User: Which surface does this nanobody cover on its target, a DUF1488 domain-containing protein from Pseudomonadota?

Target: MTFRGDCKIEVSAYEISPNAWRAEVSILRVSDGEILLPRTTVRESINTYSNAGTALEVARAYAEAMITAGQFDCSPA

Starting nanobody: DVQLQASGGGSVQAGGSLRLSCVASQNVSSFFVTGWYRQVPGSQRERVALIALGIPTYAGSVEGRFTISRDNAKNSIYLQMNNLKPEDSAVYYCRAITFDDYWGQGTQVTVSS

Co-folded model of the target and the binder:
């Protein structure tokens, strides 16, 4: 669980086959509870990772990059 | 299999600058996440600066002072560290995430008052 400004980043990982993991990410604004990014699988079905930790790190890094690029308003309401 | 070679560490007085380099054995543009972490003895490695989706992000403690970049032609990732503080003293590790997670061997940065 990671915060960036007023945004809460949540990530989770799931195993689709042995040693093949994917991650999901969601972003919500804490002050008003608005869902800025609904739960979304990171990098679609053709991209998997060897373990859960790797998948989670990619998902978190992608969310922070999207916020830095200005895709979401992380200012308190 | 990815091999990462970190260099550029050294000793500098507070307020000084250093530039770290990390050379990869394959095309750095293929990495999903890449960047720099640091570790002081007795602590966990902490994120310093990453590139994901072509976008750099920074830990709050280094934002405005450090700049991460990459050079695809040289298969290299750099960390320009300006206005260094004693608190920045650590071993700096580069990291690359593809389908697996790879780390460089580390390079020591020492900042004296």
């Amino acid at each position: 669980m990671t915060f960036r400004g007023d945004c809460k980043i949540e990530v989770s990982a799931y195993e689709i086959s042995p040693n093949a993991w994917r991650a999901e990410v969601s972003i919500l604004r804490v002050s008003d509870g608005e869902i800025l990014l609904p739960r979304t699988t990171v990098r679609e079905s053709i991209n998997t990772y060897s373990n859960a930790g790797t998948a989670l790190e990619v998902a978190r890094a992608y969310a922070e990059a999207m916020i830095t690029a200005g895709q979401f308003d992380c200012s308190p309401a | 299999d990815v091999q990462l070679q970190a260099s550029g560490g050294g000793s500098v007085q507070a307020g000084g600058s250093l530039r770290l380099s990390c050379v990869a054995s394959q095309n750095v543009s293929s990495f999903f996440v890449t960047g720099w972490y640091r570790q002081v003895p007795g602590s966990q490695r902490e994120r310093v600066a990453l590139i994901a989706l072509g976008i750099p992000t920074y830990a709050g403690s280094v934002e405005g002072r450090f700049t991460i970049s990459r050079d695809n032609a040289k298969n290299s990732i750099y960390l320009q560290m300006n206005n260094l503080k004693p608190e920045d003293s650590a071993v700096y590790y580069c990291r690359a995430i593809t389908f697996d997670d790879y780390w460089g061997q580390g390079t020591q940065v020492t900042v004296s008052s």

Model: It covers a helical face, from target Thr54 to Ala69, and the neighboring loop around Tyr49. Target Val58, Ala61, Tyr62 and Ala65 form a hydrophobic patch flanked by Glu57 and Glu64. Numbering is sequential along each chain. Every structure and binding outcome here is computed rather than measured.

User: Where does the binder variant Thr57→His/Phe99→Ser land relative to the start?

Model: Far below it in the predictions, so the start remains the incumbent. CDR2's Thr57 originally rests against target Glu64, while CDR3's Phe99 touches target Thr48 and pairs backbones with Ser50. The variant cannot be placed reliably, and neither substitution can be singled out.

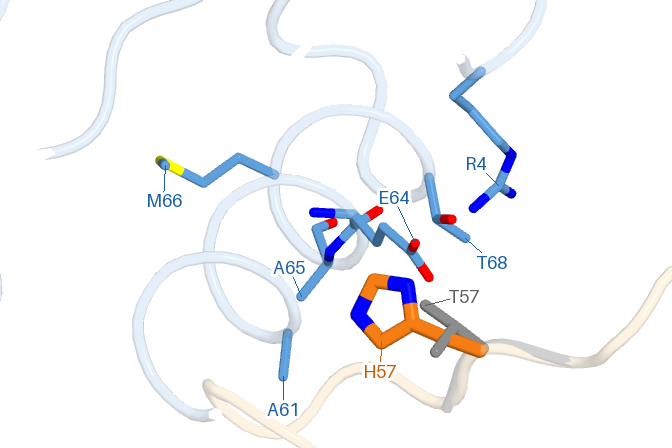
Thr57→His overlaid on the incumbent's pose near target Glu64 and Thr68, with the old side chain gray, the new orange and target residues blue. These views use one predicted model apiece and draw its polar contacts as dashes; some don't hold up in repeat predictions, and the text doesn't count them.

User: Does Leu53→Met/Ile97→Thr gain affinity?

Model: No, predicted affinity falls sharply. CDR2's Leu53 covers target Tyr62 and Ala65, and CDR3's Ile97 covers target Thr54, Glu57 and Val58. No dependable pose emerges, but smaller, polar threonine may cover that surface poorly.

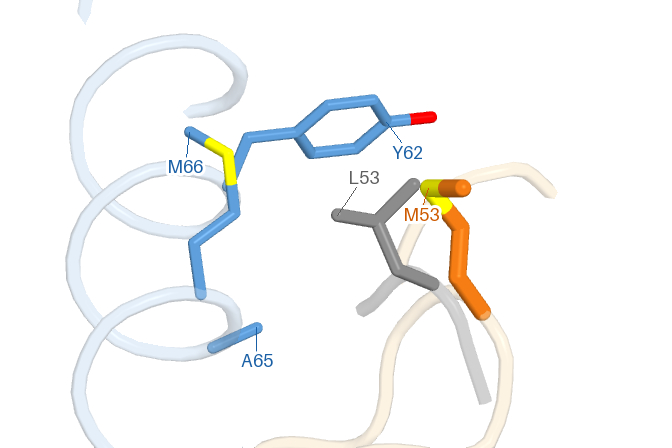
Leu53→Met overlaid on the incumbent's pose near target Tyr62 and Ala65.

User: Would Ala52→Arg/Thr57→Asn bind any differently?

Model: Yes, far more weakly as modelled, with no clear pose. CDR2's Ala52 nestles against target Ala61 and Tyr62, where arginine probably lacks room. Binder Thr57's packing may also suffer.

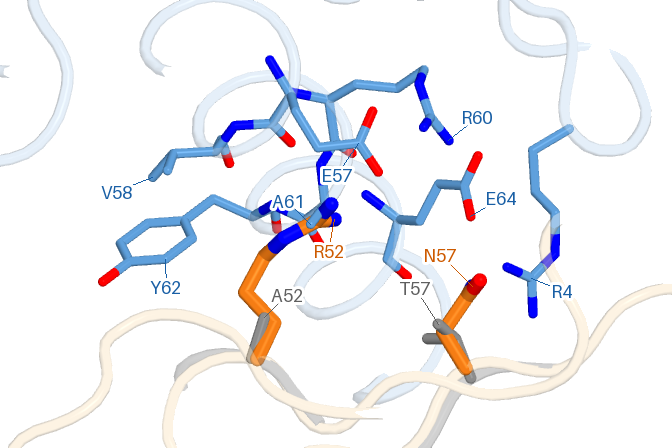
Ala52→Arg/Thr57→Asn overlaid on the incumbent's pose near target Ala61, Tyr62 and Glu64.

User: Where does Val33→Glu/Leu50→Phe land?

Model: Far below the incumbent, with an uncertain predicted pose. CDR1's Val33 sits on target Val58, Ala61 and Tyr62, where burying a charge would plausibly be costly. CDR2's Leu50 only grazes target Glu57 and Ala61.

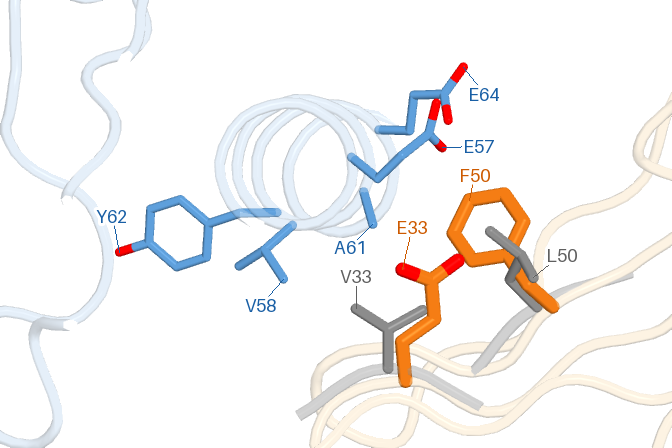
Val33→Glu/Leu50→Phe near target Val58, Ala61 and Tyr62.

User: Does Ile97→Val/Asp101→Glu improve affinity?

Model: No, computed affinity drops steeply, and the pose is unresolved. Valine trims binder Ile97 where it meets the helix, while CDR3's Asp101 only brushes target Thr54. These contacts hardly explain so large a loss.

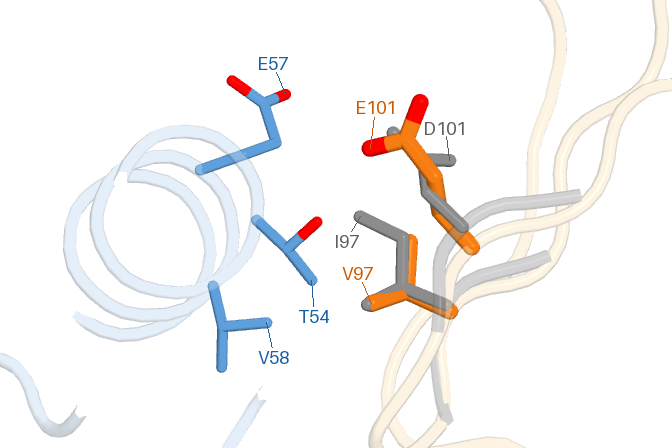
Ile97→Val/Asp101→Glu overlaid on the incumbent's pose near target Thr54, Glu57 and Val58.

User: Would Ile97→Gln/Thr98→Ser change binding?

Model: Yes, it is predicted to be much weaker, in a different pose. Binder residue 97 leaves its patch for target Ala69, and CDR3's residue 98 loses its light touch on target Tyr49. Polar glutamine may suit the original patch poorly.

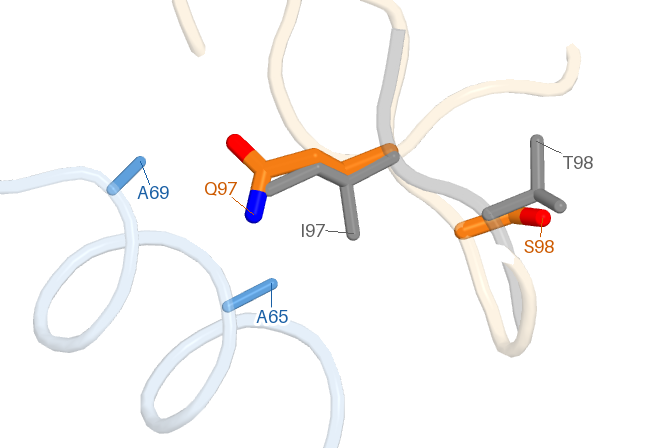
Ile97→Gln/Thr98→Ser near target Ala65 and Ala69, with the old binder overlaid on the new pose.

User: How does Arg95→His/Phe99→Pro compare?

Model: On par in the predictions, so the incumbent stays. In CDR3, His95 packs against and hydrogen-bonds to target Glu57, which arginine scarcely reaches. Binder Pro99 meets target Tyr49 instead of Thr48 and loses the backbone bond to Ser50. Gain and loss may cancel.

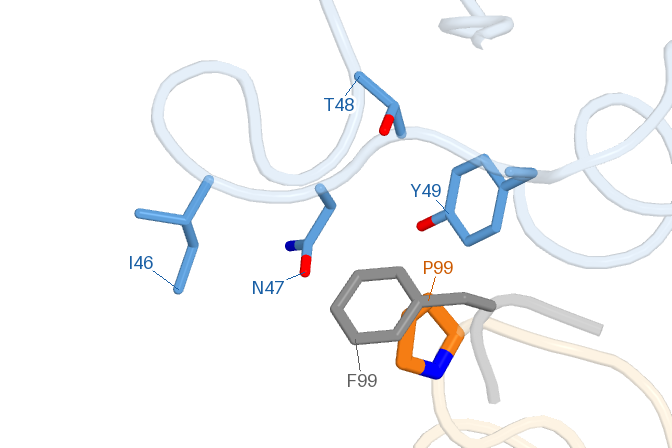
Phe99→Pro near target Thr48 and Tyr49.

User: Is Phe32→Leu/Ala52→Asp an affinity gain?

Model: No, it is a large predicted loss, without a reliable pose. CDR1's Phe32 lies against target Tyr49 and Val58. Leucine offers less surface there, and aspartate would probably bury a charge beside target Ala61 and Tyr62.

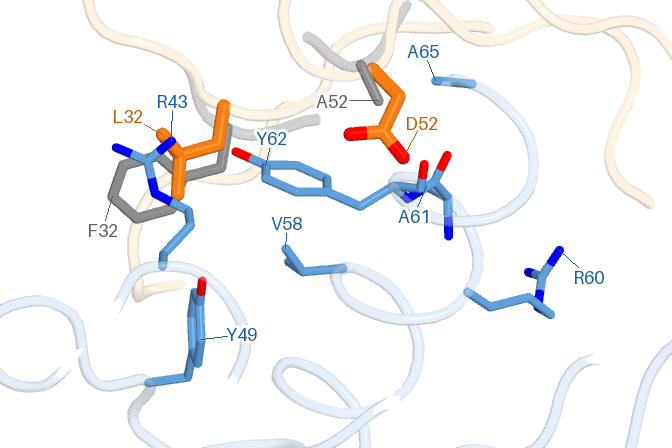
Phe32→Leu/Ala52→Asp overlaid on the incumbent's pose near target Tyr49, Val58 and Tyr62.

User: Would Leu50→Tyr/Arg95→Glu bind differently?

Model: Yes, far more weakly by prediction, with no settled placement. Both original residues skim target Glu57, which a new glutamate might repel.

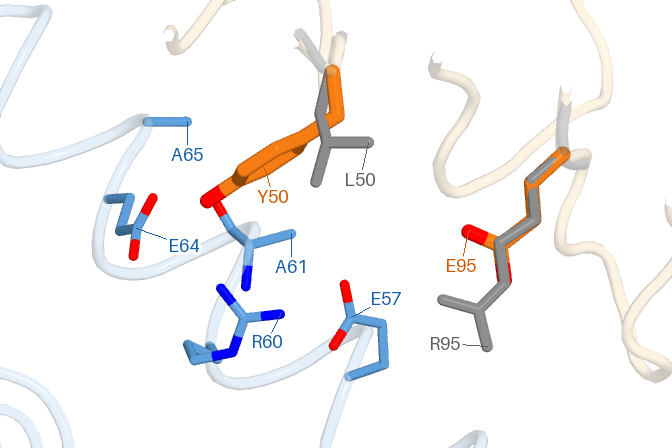
Leu50→Tyr/Arg95→Glu overlaid on the incumbent's pose near target Glu57 and Ala61.

User: Where does Leu50→Val/Asp101→Asn land?

Model: About level as modelled, and it is not kept. The pose changes: binder Val50 meets target Gln71 rather than Glu57 and Ala61, and binder Asn101 brushes target Thr68 rather than Thr54. This round therefore says little about the original interface.

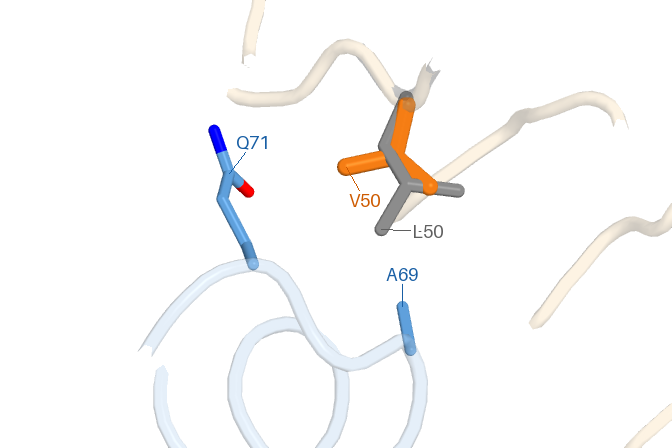
Leu50→Val near target Ala69 and Gln71, with the old binder overlaid on the new pose.

User: Does Arg95→Glu/Ile97→Met raise affinity?

Model: No, expected affinity is much lower, and no pose is convincing. Glutamate may repel target Glu57, and flexible methionine may not reproduce isoleucine's fit against target Val58.

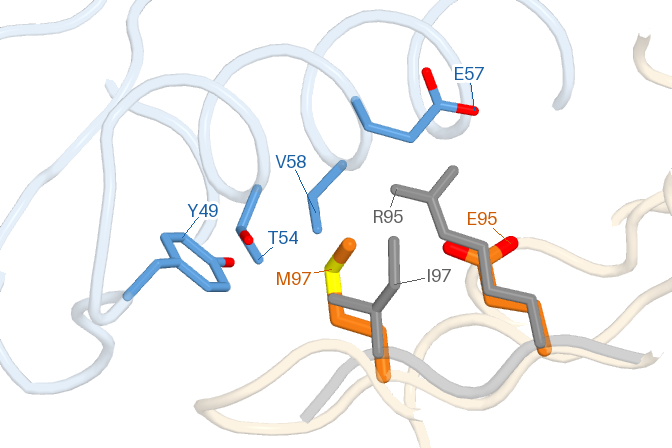
Arg95→Glu/Ile97→Met overlaid on the incumbent's pose near target Glu57 and Val58.

User: Would Ala52→Val/Arg95→Asp alter binding?

Model: Yes, modelled binding weakens greatly, leaving the pose undetermined. Even valine may crowd target Ala61 and Tyr62, although an acid near target Glu57 could also be responsible.

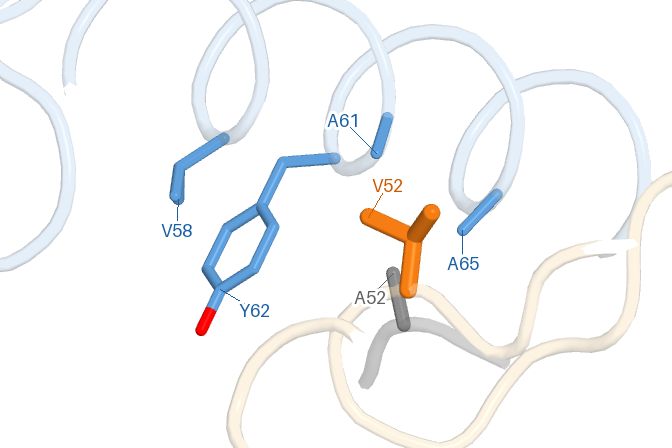
Ala52→Val overlaid on the incumbent's pose near target Ala61 and Tyr62.

User: Where does Ala52→Ile/Thr57→Gln stand?

Model: Far below the incumbent, with no trustworthy predicted pose. Isoleucine may overfill alanine's niche, while glutamine may disturb the contact with target Glu64.

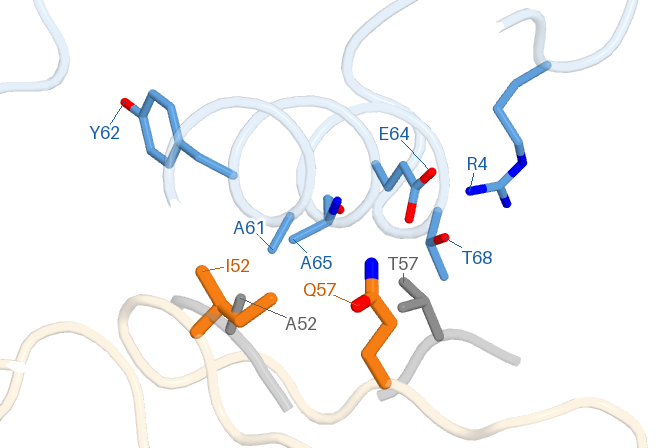
Ala52→Ile/Thr57→Gln near target Ala61, Tyr62 and Glu64.

User: Does Ala52→Pro/Ile97→Glu gain affinity?

Model: No, predicted affinity falls a long way, and placement is uncertain. Proline could distort CDR2 beside target Ala61, and glutamate would replace hydrophobic packing with a like charge beside target Glu57.

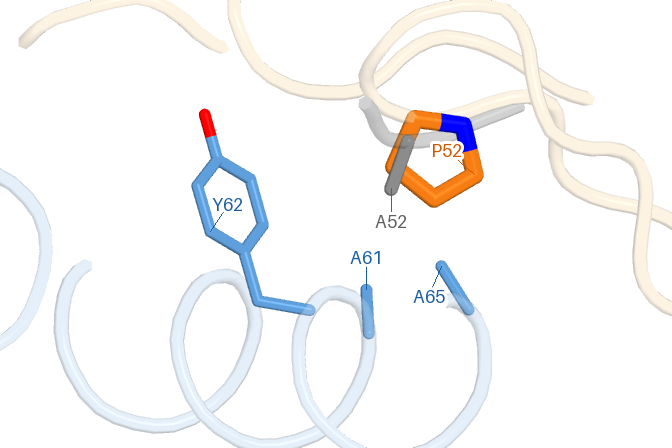
Ala52→Pro overlaid on the incumbent's pose near target Ala61, Tyr62 and Ala65.

User: Would Leu50→Phe/Thr98→Ser bind any differently?

Model: Yes, more strongly in the predictions, making it the new incumbent. Binder Phe50 packs against target Ala61 and Glu64, where leucine only grazed the helix, while binder Ser98 lightly touches target Tyr49 and Thr54. The ring plausibly fills spare space, though neither substitution is tested alone. Both appear in earlier losing rounds, which suggests their partners there, Val33→Glu and Ile97→Gln, did the damage.

Elsewhere, binder Phe32 gains contact with target Asn47, and binder Arg95 settles against target Glu57. Binder Thr57 trades packing on target Glu64 for a hydrogen bond to Thr68, and binder Leu53 leaves target Ala65.

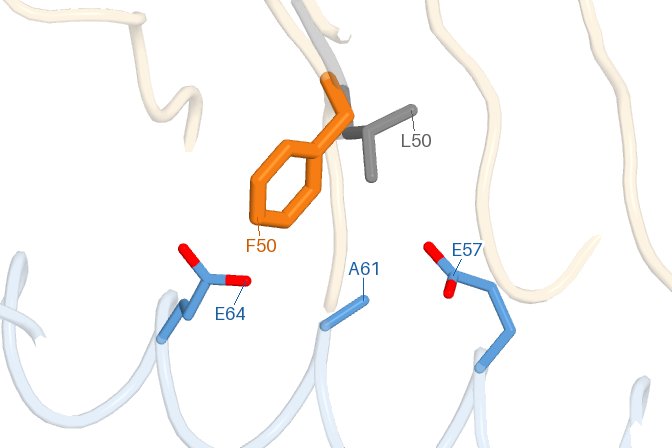
Leu50→Phe near target Glu57, Ala61 and Glu64.

User: Where does Arg95→Lys/Phe99→Tyr land against that incumbent?

Model: Above it as computed, so both substitutions carry forward. Lysine preserves the salt bridge that arginine now makes with target Glu57. Tyrosine keeps the packing along target Thr48, Tyr49 and Ser50 and the backbone pairing with Ser50. It drops a second bond to Ser50 but adds one to target Asn19's backbone, presumably through its hydroxyl.

That added anchor may help, though the two effects are not separated. Meanwhile, the binder's framework Arg47 loses a salt bridge to target Glu57, and binder Asp101 comes close to that same acid.

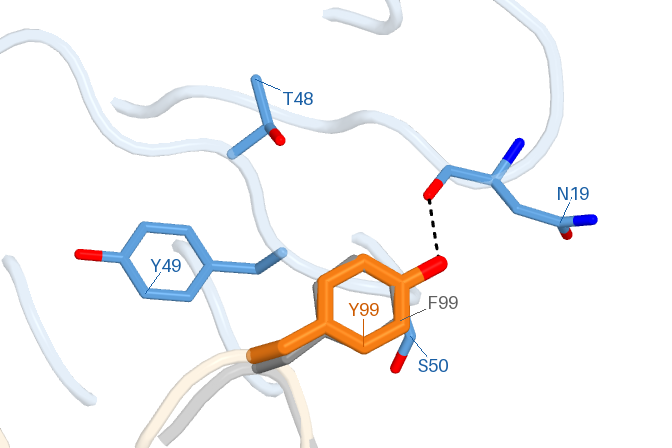
Phe99→Tyr near target Asn19, Thr48, Tyr49 and Ser50.

User: Is Phe32→Gln/Phe50→Arg an affinity gain?

Model: No, predicted affinity is essentially unchanged, and the incumbent stays. Binder Gln32 packs against target Ile46 instead of Asn47, keeps Tyr49 and Tyr62, and hydrogen-bonds to both tyrosines and Ile46's backbone. Binder Arg50 still touches target Ala61 and forms salt bridges with Glu57 and Glu64. These polar bonds may only repay the cost of shedding water and losing two rings.

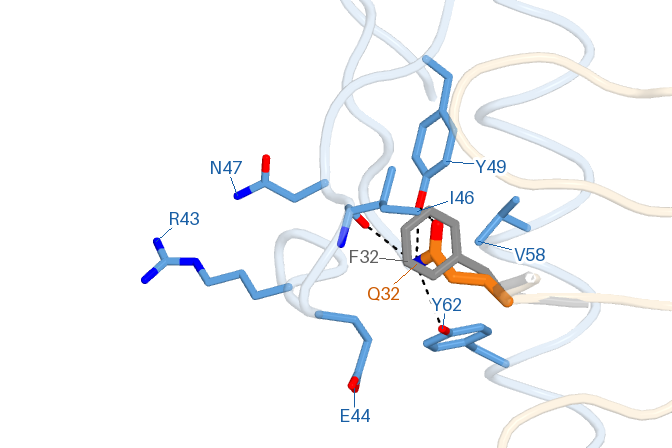
Phe32→Gln near target Ile46, Tyr49 and Tyr62.

User: Would Lys95→His/Tyr99→Val change binding?

Model: Yes, it is expected to weaken, so neither is kept. Binder His95 loses the salt bridge to target Glu57. Binder Val99 retains the backbone pairing with target Ser50 but loses the loop packing and the Asn19 bond. Histidine does reach Glu57 in the earlier round with proline, so its behavior seems to depend on context.

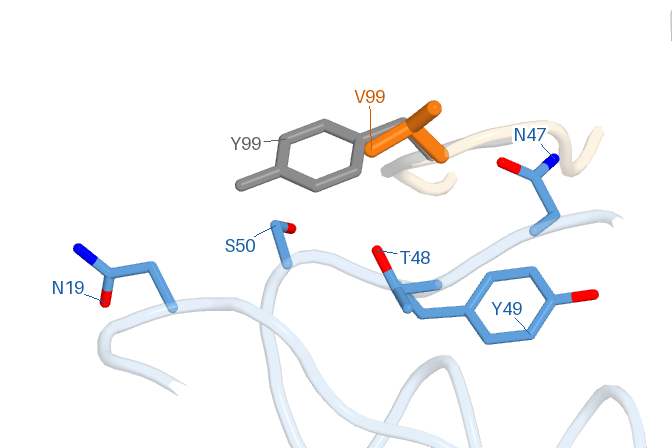
Tyr99→Val near target Asn19, Tyr49 and Ser50.

User: Which design is best overall?

Model: The one carrying Leu50→Phe/Arg95→Lys/Thr98→Ser/Phe99→Tyr. It is predicted to be far better than the start, with a confidently modelled interface.

Final nanobody: DVQLQASGGGSVQAGGSLRLSCVASQNVSSFFVTGWYRQVPGSQRERVAFIALGIPTYAGSVEGRFTISRDNAKNSIYLQMNNLKPEDSAVYYCKAISYDDYWGQGTQVTVSS

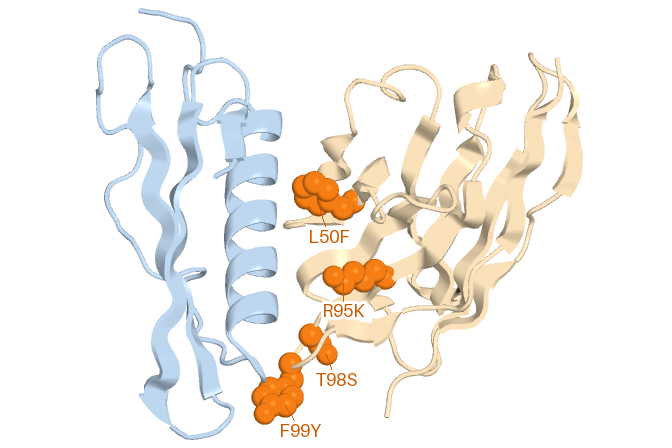
The final complex, with the target pale blue, the binder pale orange and substituted side chains as orange spheres.

User: What does this target want from a binder?

Model: The predictions favor a hydrophobic center, with binder Val33, Ile97 and a small Ala52 against the helix, and Leu53 and Ile55 alongside. They favor phenylalanine at binder position 50, lysine at 95 facing target Glu57, and tyrosine at 99 along the target loop. Around these, binder Tyr37, Arg47, Thr57 and Asp100 make polar contacts with target Glu57, Glu64, Thr68 and Ser50, respectively. Binder Phe32 covers the two target tyrosines, though glutamine there together with arginine at 50 does about as well.

They disfavor enlarging binder Ala52, replacing Ile97, and placing acids at binder positions 33, 52, 95 or 97. Because every round pairs two substitutions, each single-position preference remains an inference.